The target was YxjI from Latilactobacillus.

Target sequence: MPTLYIQKTANALRGVSTVVDNHQKPLYILDGKHGLRQDSFVLYTLSGDVLGEIKQMSLGLSPSYQLFQNQEPIADLKKIWGVWHEFVYVTHFNWLIIGDLTQNQYRIVYHTQTIMQVKPVMISTGTAFQLTISDDADLIPCILIAAVLNRWAYSQPKAFLRKVGLTLRPNS

Starting minibinder sequence: MSSEERFEELVRELREIDEELLDVLESGGSDEEIEEVIEELSREAAEAIVEFLEAQDGEEVDLEFWRELFREAYRRGWRRYKQ

The predicted pose of the binder on its target:
Amino acid sequence: MPTLYIQKTANALRGVSTVVDNHQKPLYILDGKHGLRQDSFVLYTLSGDVLGEIKQMSLGLSPSYQLFQNQEPIADLKKIWGVWHEFVYVTHFNWLIIGDLTQNQYRIVYHTQTIMQVKPVMISTGTAFQLTISDDADLIPCILIAAVLNRWAYSQPKAFLRKVGLTLRPNS
Amino acid sequence: MSSEERFEELVRELREIDEELLDVLESGGSDEEIEEVIEELSREAAEAIVEFLEAQDGEEVDLEFWRELFREAYRRGWRRYKQ
Repeated sequence: MPTLYIQKTANALRGVSTVVDNHQKPLYILDGKHGLRQDSFVLYTLSGDVLGEIKQMSLGLSPSYQLFQNQEPIADLKKIWGVWHEFVYVTHFNWLIIGDLTQNQYRIVYHTQTIMQVKPVMISTGTAFQLTISDDADLIPCILIAAVLNRWAYSQPKAFLRKVGLTLRPNS
Repeated sequence: MSSEERFEELVRELREIDEELLDVLESGGSDEEIEEVIEELSREAAEAIVEFLEAQDGEEVDLEFWRELFREAYRRGWRRYKQ
């Protein structure tokens, strides 16, 4: 069950980041593009070979993301909006992402099996996101999903939280 | 029914359940009444999720796992509502 770390950057994972193990040994290179264009992340081996990509496929209030491996789409991420919860469904894998997405504290589950758990931690170089992944076969999609959800948490329109919060705060 | 149609139905169903809890909270029930509603709605939400997941790949899904997860989410929402 590998544990990986992505260091939080001031630019919200824009540009190149290194995915490291619990000894700070580099394992992968994560390259992110953000801003006026669509968001995307590419994951590379240390030698620069592409392992996978996740791209924003739609704009607006309910953006969707698509995972690619070997240049083929393998899954879509779709949000499930709720008053009391936020879920993300990953098509084809039949995964659900549950927890507190705004605090970067969540799990990917398959039925009852935990596929990945993500939480913020403090390491010697600052704040990082700890990824605990149950099976090595899932490393690439899990890292890419974590990158997008971390980026998405900082760019999420407050309109969703404002609607829920204003409705749920009776003295406001 | 296509996979996309099943997903949209799940979203609608979960939204209706969420709105039902909000209606109960707005009506000012006792803590005991609200707890009973949360138990019922957690079961309904879990059944909806389980039905959706089982329809996608045919594998049996543990209803109690999802019931506990929705219960925690609804209790968290209740705590925020009280603020």

All structures and outcomes here were computed rather than measured, with each effect inferred by comparing predicted interfaces.

## Step 1: E4L/L69Y

Binder E4, in helix 1, grazed target K78, while L69, in helix 3, rested against target F87 and I98. The mutant ranked level with the start, which remained the working design. Both replacements kept the same partners, suggesting that this hydrophobic patch had room for a ring but no need of one.

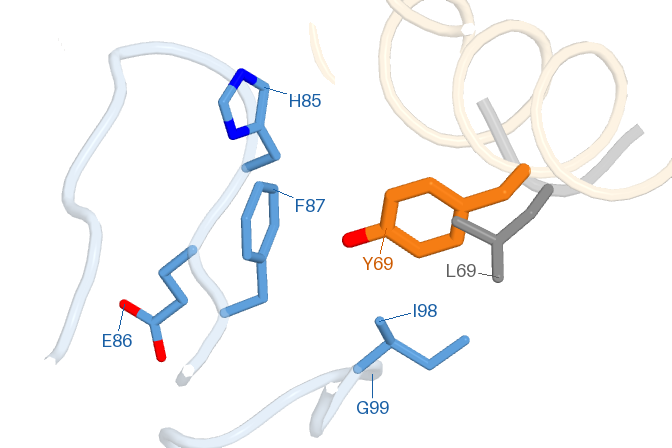
L69Y, with the old side chain in gray, the new one in orange and target residues, including F87 and I98, in blue. Dashes in these pictures mark polar contacts in a single prediction; the text counts only contacts that most of the models share.

## Step 2: D18E/I49T/V61I

In helix 1, D18 hydrogen-bonded to target V83, W84 and H85. I49, in helix 2, lay against target F87 and L96, and loop residue V61 against target H111. This combination was a poorer predicted binder and was dropped. E18 held the V83 backbone but lost W84 and H85, T49 only brushed its partners, and I61 still met H111. Either the lost bonds or placing polar threonine beside hydrophobic residues could have been responsible.

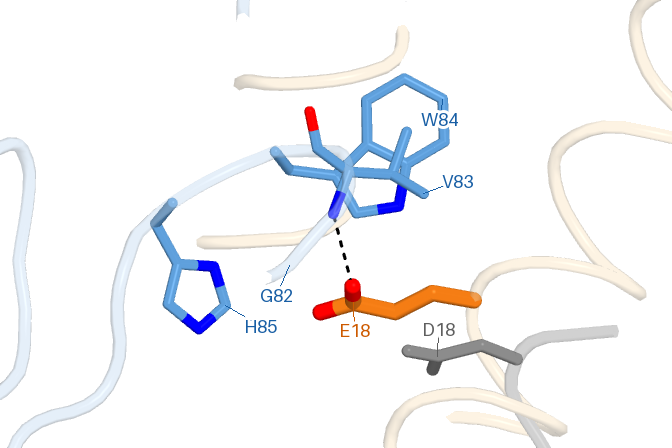
D18E beside target V83, W84 and H85.

## Step 3: L53E/E59Q

L53, in helix 2, touched target L96 and hydrogen-bonded through its backbone to target N94. Loop residue E59 leaned on target H111. By the model, the mutant was far less likely to bind, and it was discarded. It could not be placed reliably on the target, so a penalty for burying charge near L96 is only a plausible guess.

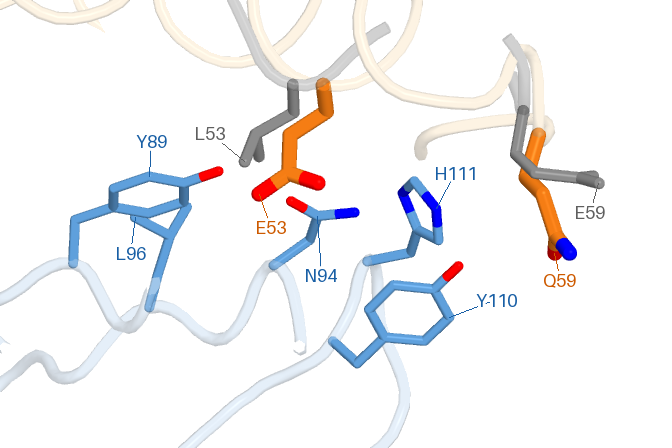
L53E/E59Q with target N94, L96 and H111.

## Step 4: A73Q/Y81W

In helix 3, A73 just reached target W84 and H85, and Y81 had no lasting partner. The pair came out ahead in the prediction and became the working design. Q73 settled against target H85 and F87, while binder W81 made no consistent contact. The longer glutamine probably filled space that alanine left empty, though neither mutation was tested alone.

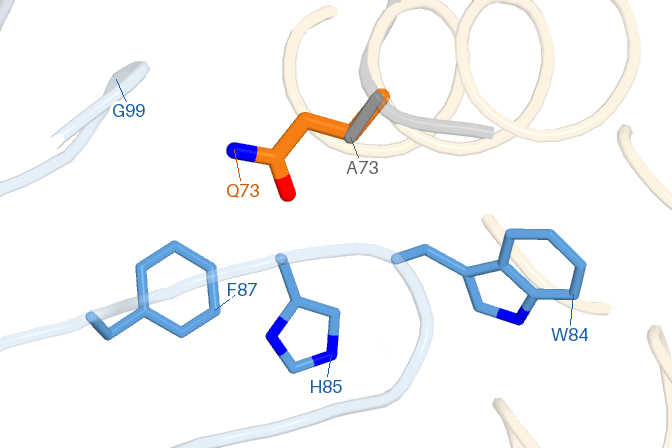
A73Q near target W84, H85 and F87.

## Step 5: L25I/W66M/R80M

L25, in helix 1, touched target W84. In helix 3, W66 covered target L96 and I98, and R80 formed a salt bridge with target D100. The mutations were computed to be favorable and were carried forward. I25 kept W84, M66 kept L96, and M80 skimmed target A159. Binder Q73 now reached I98 and hydrogen-bonded to the target G99 backbone, perhaps because removing the bulky tryptophan let helix 3 settle.

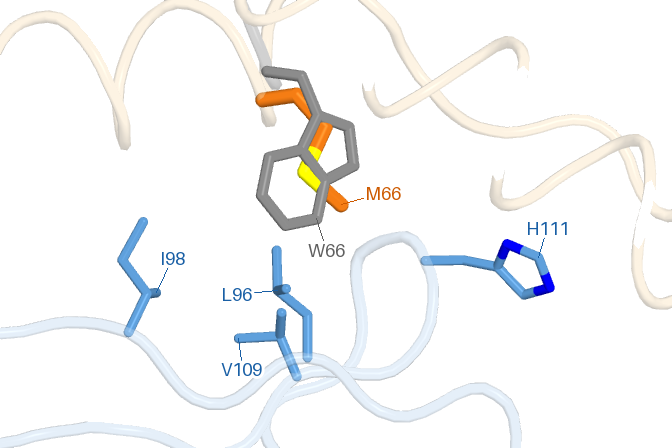
W66M beside target L96 and I98.

## Step 6: R15H/E60Q

R15, in helix 1, and E60, in the loop, made glancing contact with target L166 and H111, respectively. The prediction hardly moved, and neither mutation was kept. H15 brushed target W81 and Q60 still brushed H111, so both side chains seemed peripheral.

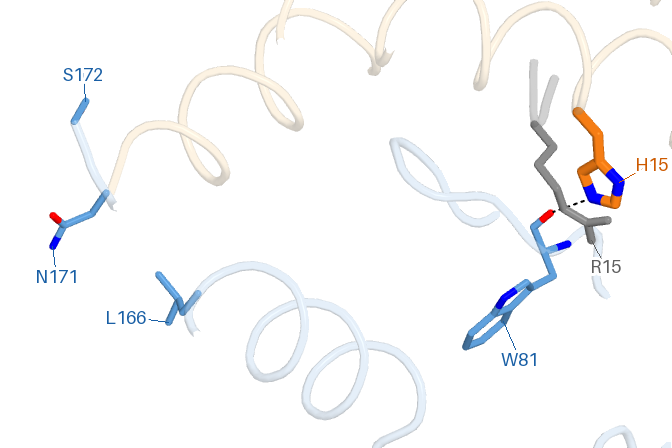
R15H near target W81 and L166.

## Step 7: E19A/L53F

E19, in helix 1, had no regular partner, while L53 sat against target Y89 and bonded through its backbone to target N94. The variant ranked lower and was set aside. A19 stayed out of contact, and F53 spread across target Y89, N94, W95 and L96. The backbone bond disappeared and binder I49 lost L96, suggesting that the ring crowded a site better sized for leucine.

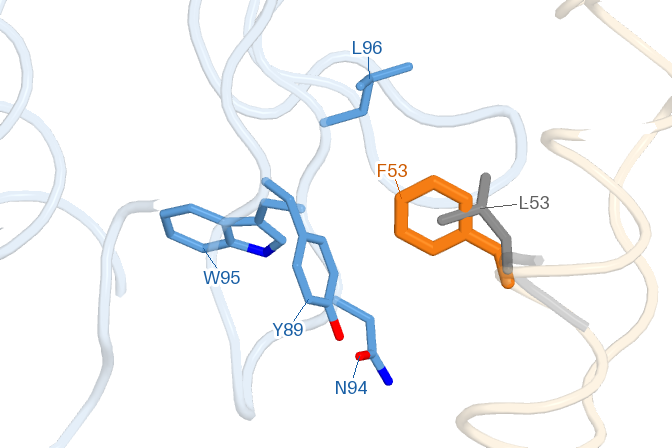
L53F among target Y89, N94, W95 and L96.

## Step 8: F65N/M66W/W81D

Along helix 3, F65 contacted target V109, H111 and T112, M66 met target L96, and W81 by now lay against target W84 and K163. The mutant came out far behind in the prediction and was dropped. N65 and D81 both lost hold of the target, while W66 reached target L96, I98 and V109 and binder Q73 lost I98. Trading aromatic surfaces for small polar groups was a likely cost, although the restored tryptophan may have contributed.

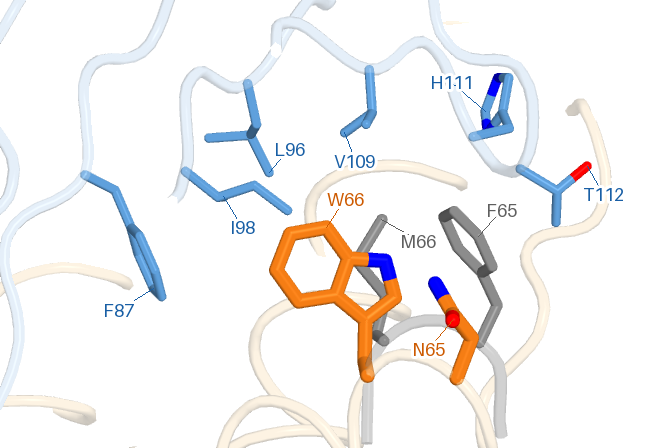
F65N/M66W with target L96, I98, V109, H111 and T112.

## Step 9: R15K/Y74R

R15 grazed target L166, and Y74, in helix 3, nestled against target W84 and H85. The change was computed to be unfavorable and was not retained. Neither new residue held a contact, and binder D18 slipped away from W84 and H85. Flexible, charged arginine probably could not replace a ring against this aromatic loop.

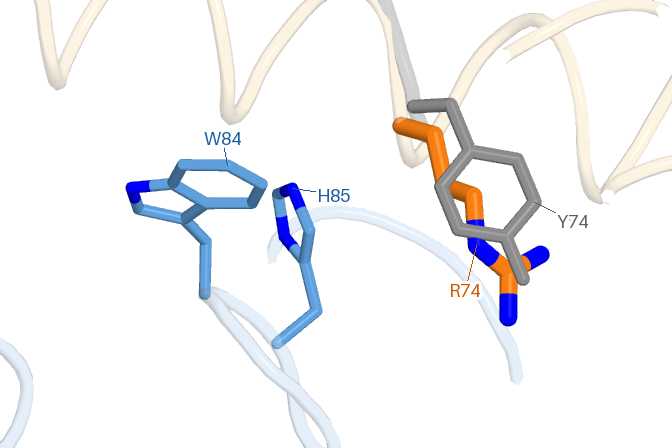
Y74R beside target W84 and H85.

## Step 10: F7M/E72D

F7, in helix 1, lay across target K78, I80 and Y89, while E72, in helix 3, just reached target R107. The ranking was essentially unchanged, so the working design stood. M7 kept I80 and Y89, and D72 had no stable partner. Methionine apparently supplied enough hydrophobic surface.

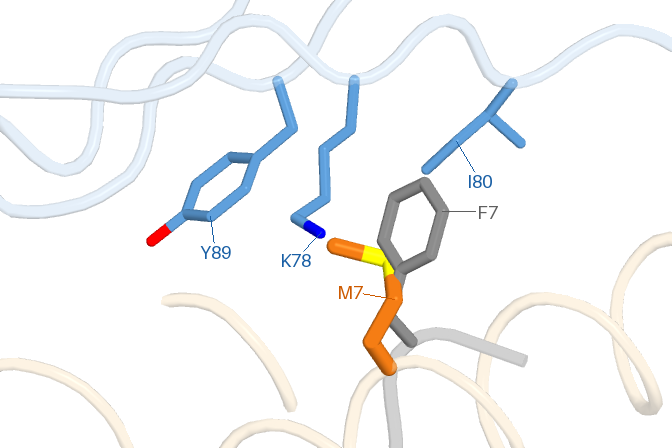
F7M with target K78, I80 and Y89.

## Step 11: V61Y/M66Y

Loop residue V61 touched target H111, and M66 touched target L96. The double mutant was a better predicted binder and became the working design. Both tyrosines kept those contacts. Y61 added a hydrogen bond to target N94, while Y66 met H111 and bonded to its backbone. Binder E59 and E60 also gained hydrogen bonds to H111. Rings with polar tips probably suited this boundary between hydrophobic and polar surface, though their separate contributions are unknown.

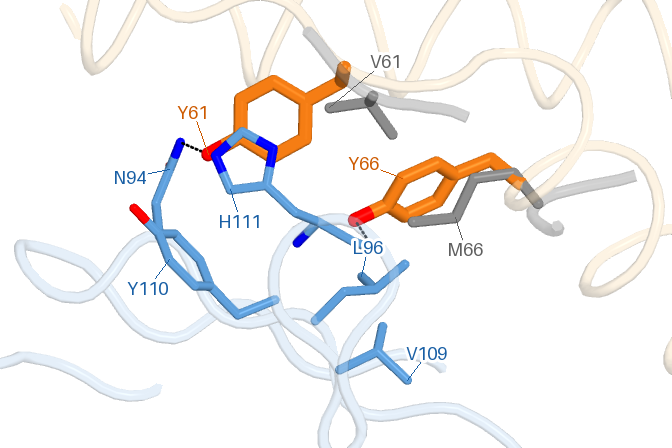
V61Y/M66Y near target N94, L96 and H111.

## Step 12: D62P/M80E

Loop residue D62 rested on target T112, and M80 no longer had a consistent partner. By the model, the mutant was about as likely to bind, and it was not adopted. P62 kept T112. E80 formed a salt bridge with target K158 but also approached target D100, so attraction and repulsion may have cancelled.

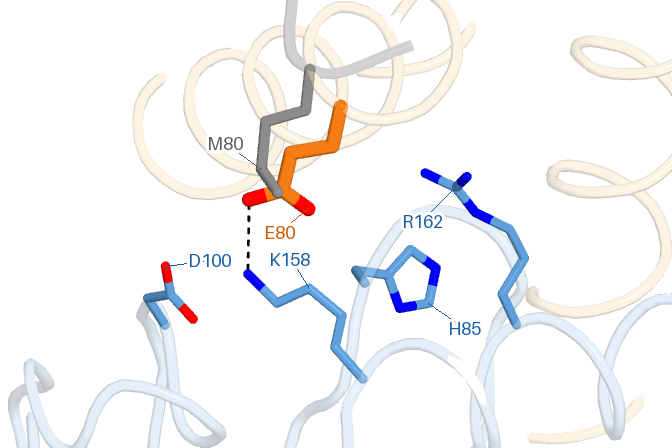
M80E with target D100 and K158.

## Step 13: A46G/D62P/G77R

A46, in helix 2, had no lasting contact, D62 touched target T112, and G77, in helix 3, skimmed target W84. The variant came out about even and was left behind. G46 remained unengaged and P62 met target H111 and T112. R77 lay against W84, hydrogen-bonded to the target backbone at G82 and V83, and formed a salt bridge with target E86. The contacts do not explain why this brought no gain.

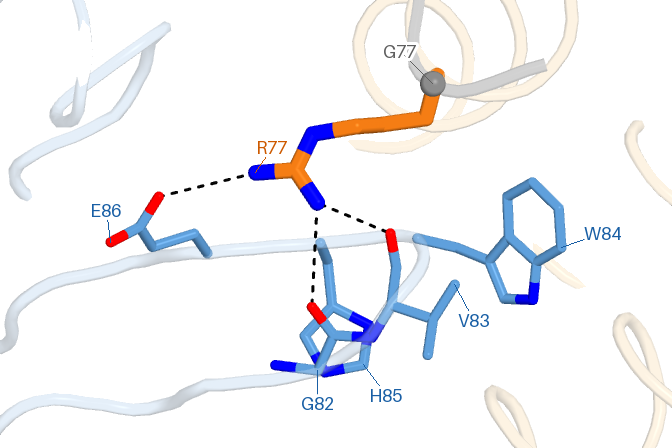
G77R beside target G82, V83, W84 and E86.

## Step 14: D18I/E59D

D18 touched target V83 and W84 and bonded to the V83 backbone, while E59 hydrogen-bonded to target Y110 and H111. The pair was computed to be neutral and was not kept. Those bonds vanished, but I18 lay against target V83 and H85, and D59 still touched H111. The bonds seemed dispensable, perhaps offset by isoleucine's hydrophobic contact.

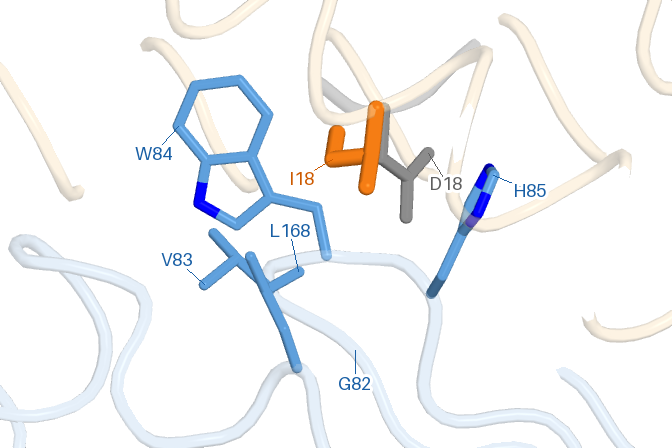
D18I near target V83, W84 and H85.

## Step 15: L14V/Y61L/F70L

L14, in helix 1, contacted target I80, and F70, in helix 3, contacted target F87. Y61 touched target H111 and bonded to target N94. The mutant ranked lower and was discarded. The smaller residues kept their nonpolar contacts, but leucine could not bond to N94, and binder E59 lost its hydrogen bonds. Disruption of this loop network was a possible cause, as was reduced bulk.

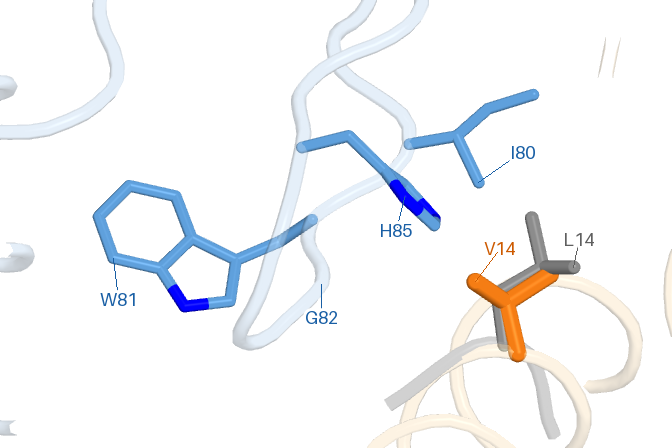
L14V beside target I80 and H85.

## Step 16: L21Q/F52V

L21, in helix 1, pressed against target W84, and F52, in helix 2, against target Y89. The result was a much poorer predicted binder and was rejected. Q21 lost W84, as did binder D18 and L22, while V52 still reached Y89. Polar glutamine probably loosened the hydrophobic cradle around W84, though losing the ring at position 52 may also have mattered.

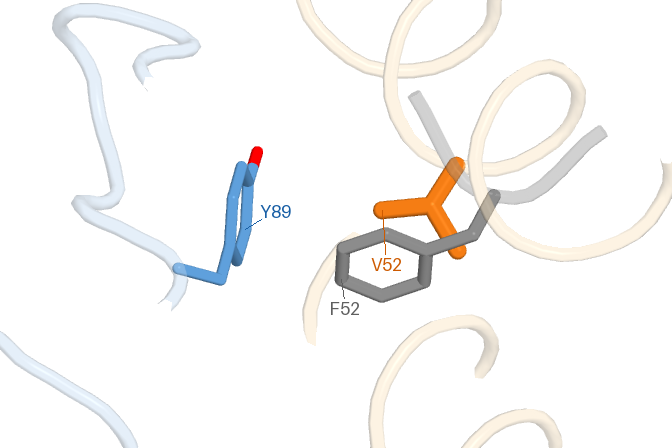
F52V beside target Y89.

## Final design

The best design came from step 11 and ranked far higher than the start. It carried L25I/V61Y/W66Y/A73Q/R80M/Y81W.

Final sequence: MSSEERFEELVRELREIDEELLDVIESGGSDEEIEEVIEELSREAAEAIVEFLEAQDGEEYDLEFYRELFREQYRRGWRMWKQ

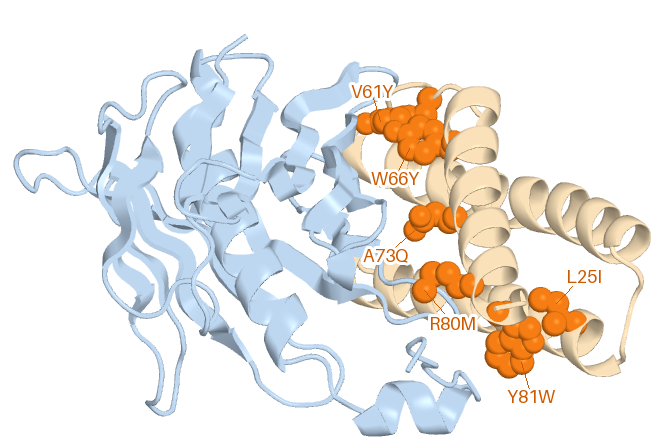
The final complex, with the target in pale blue, the binder in pale orange and side chains that differ from the start as orange spheres.

## What the target wants

The predictions favored surrounding target W84 with aliphatic side chains at binder positions 21, 22 and 25 and aromatic ones at 74 and 81. Over the target's strands, they favored hydrophobic residues at binder positions 7, 49, 52, 53, 65, 69 and 70, with leucine the best tried at 53 and some latitude at 7 and 69. They also favored side chains that both pack and hydrogen-bond: binder Y61 and Y66 near target N94 and H111, and binder Q73 near target F87 and G99.

Designs ranked lower when they put a charge or a ring at binder position 53, or replaced residues at 21, 49, 65, 74 or 81 with polar, nonaromatic ones. Added salt bridges from 77 or 80 brought no predicted gain. Because mutations always came in groups, these preferences for individual positions remain inferences.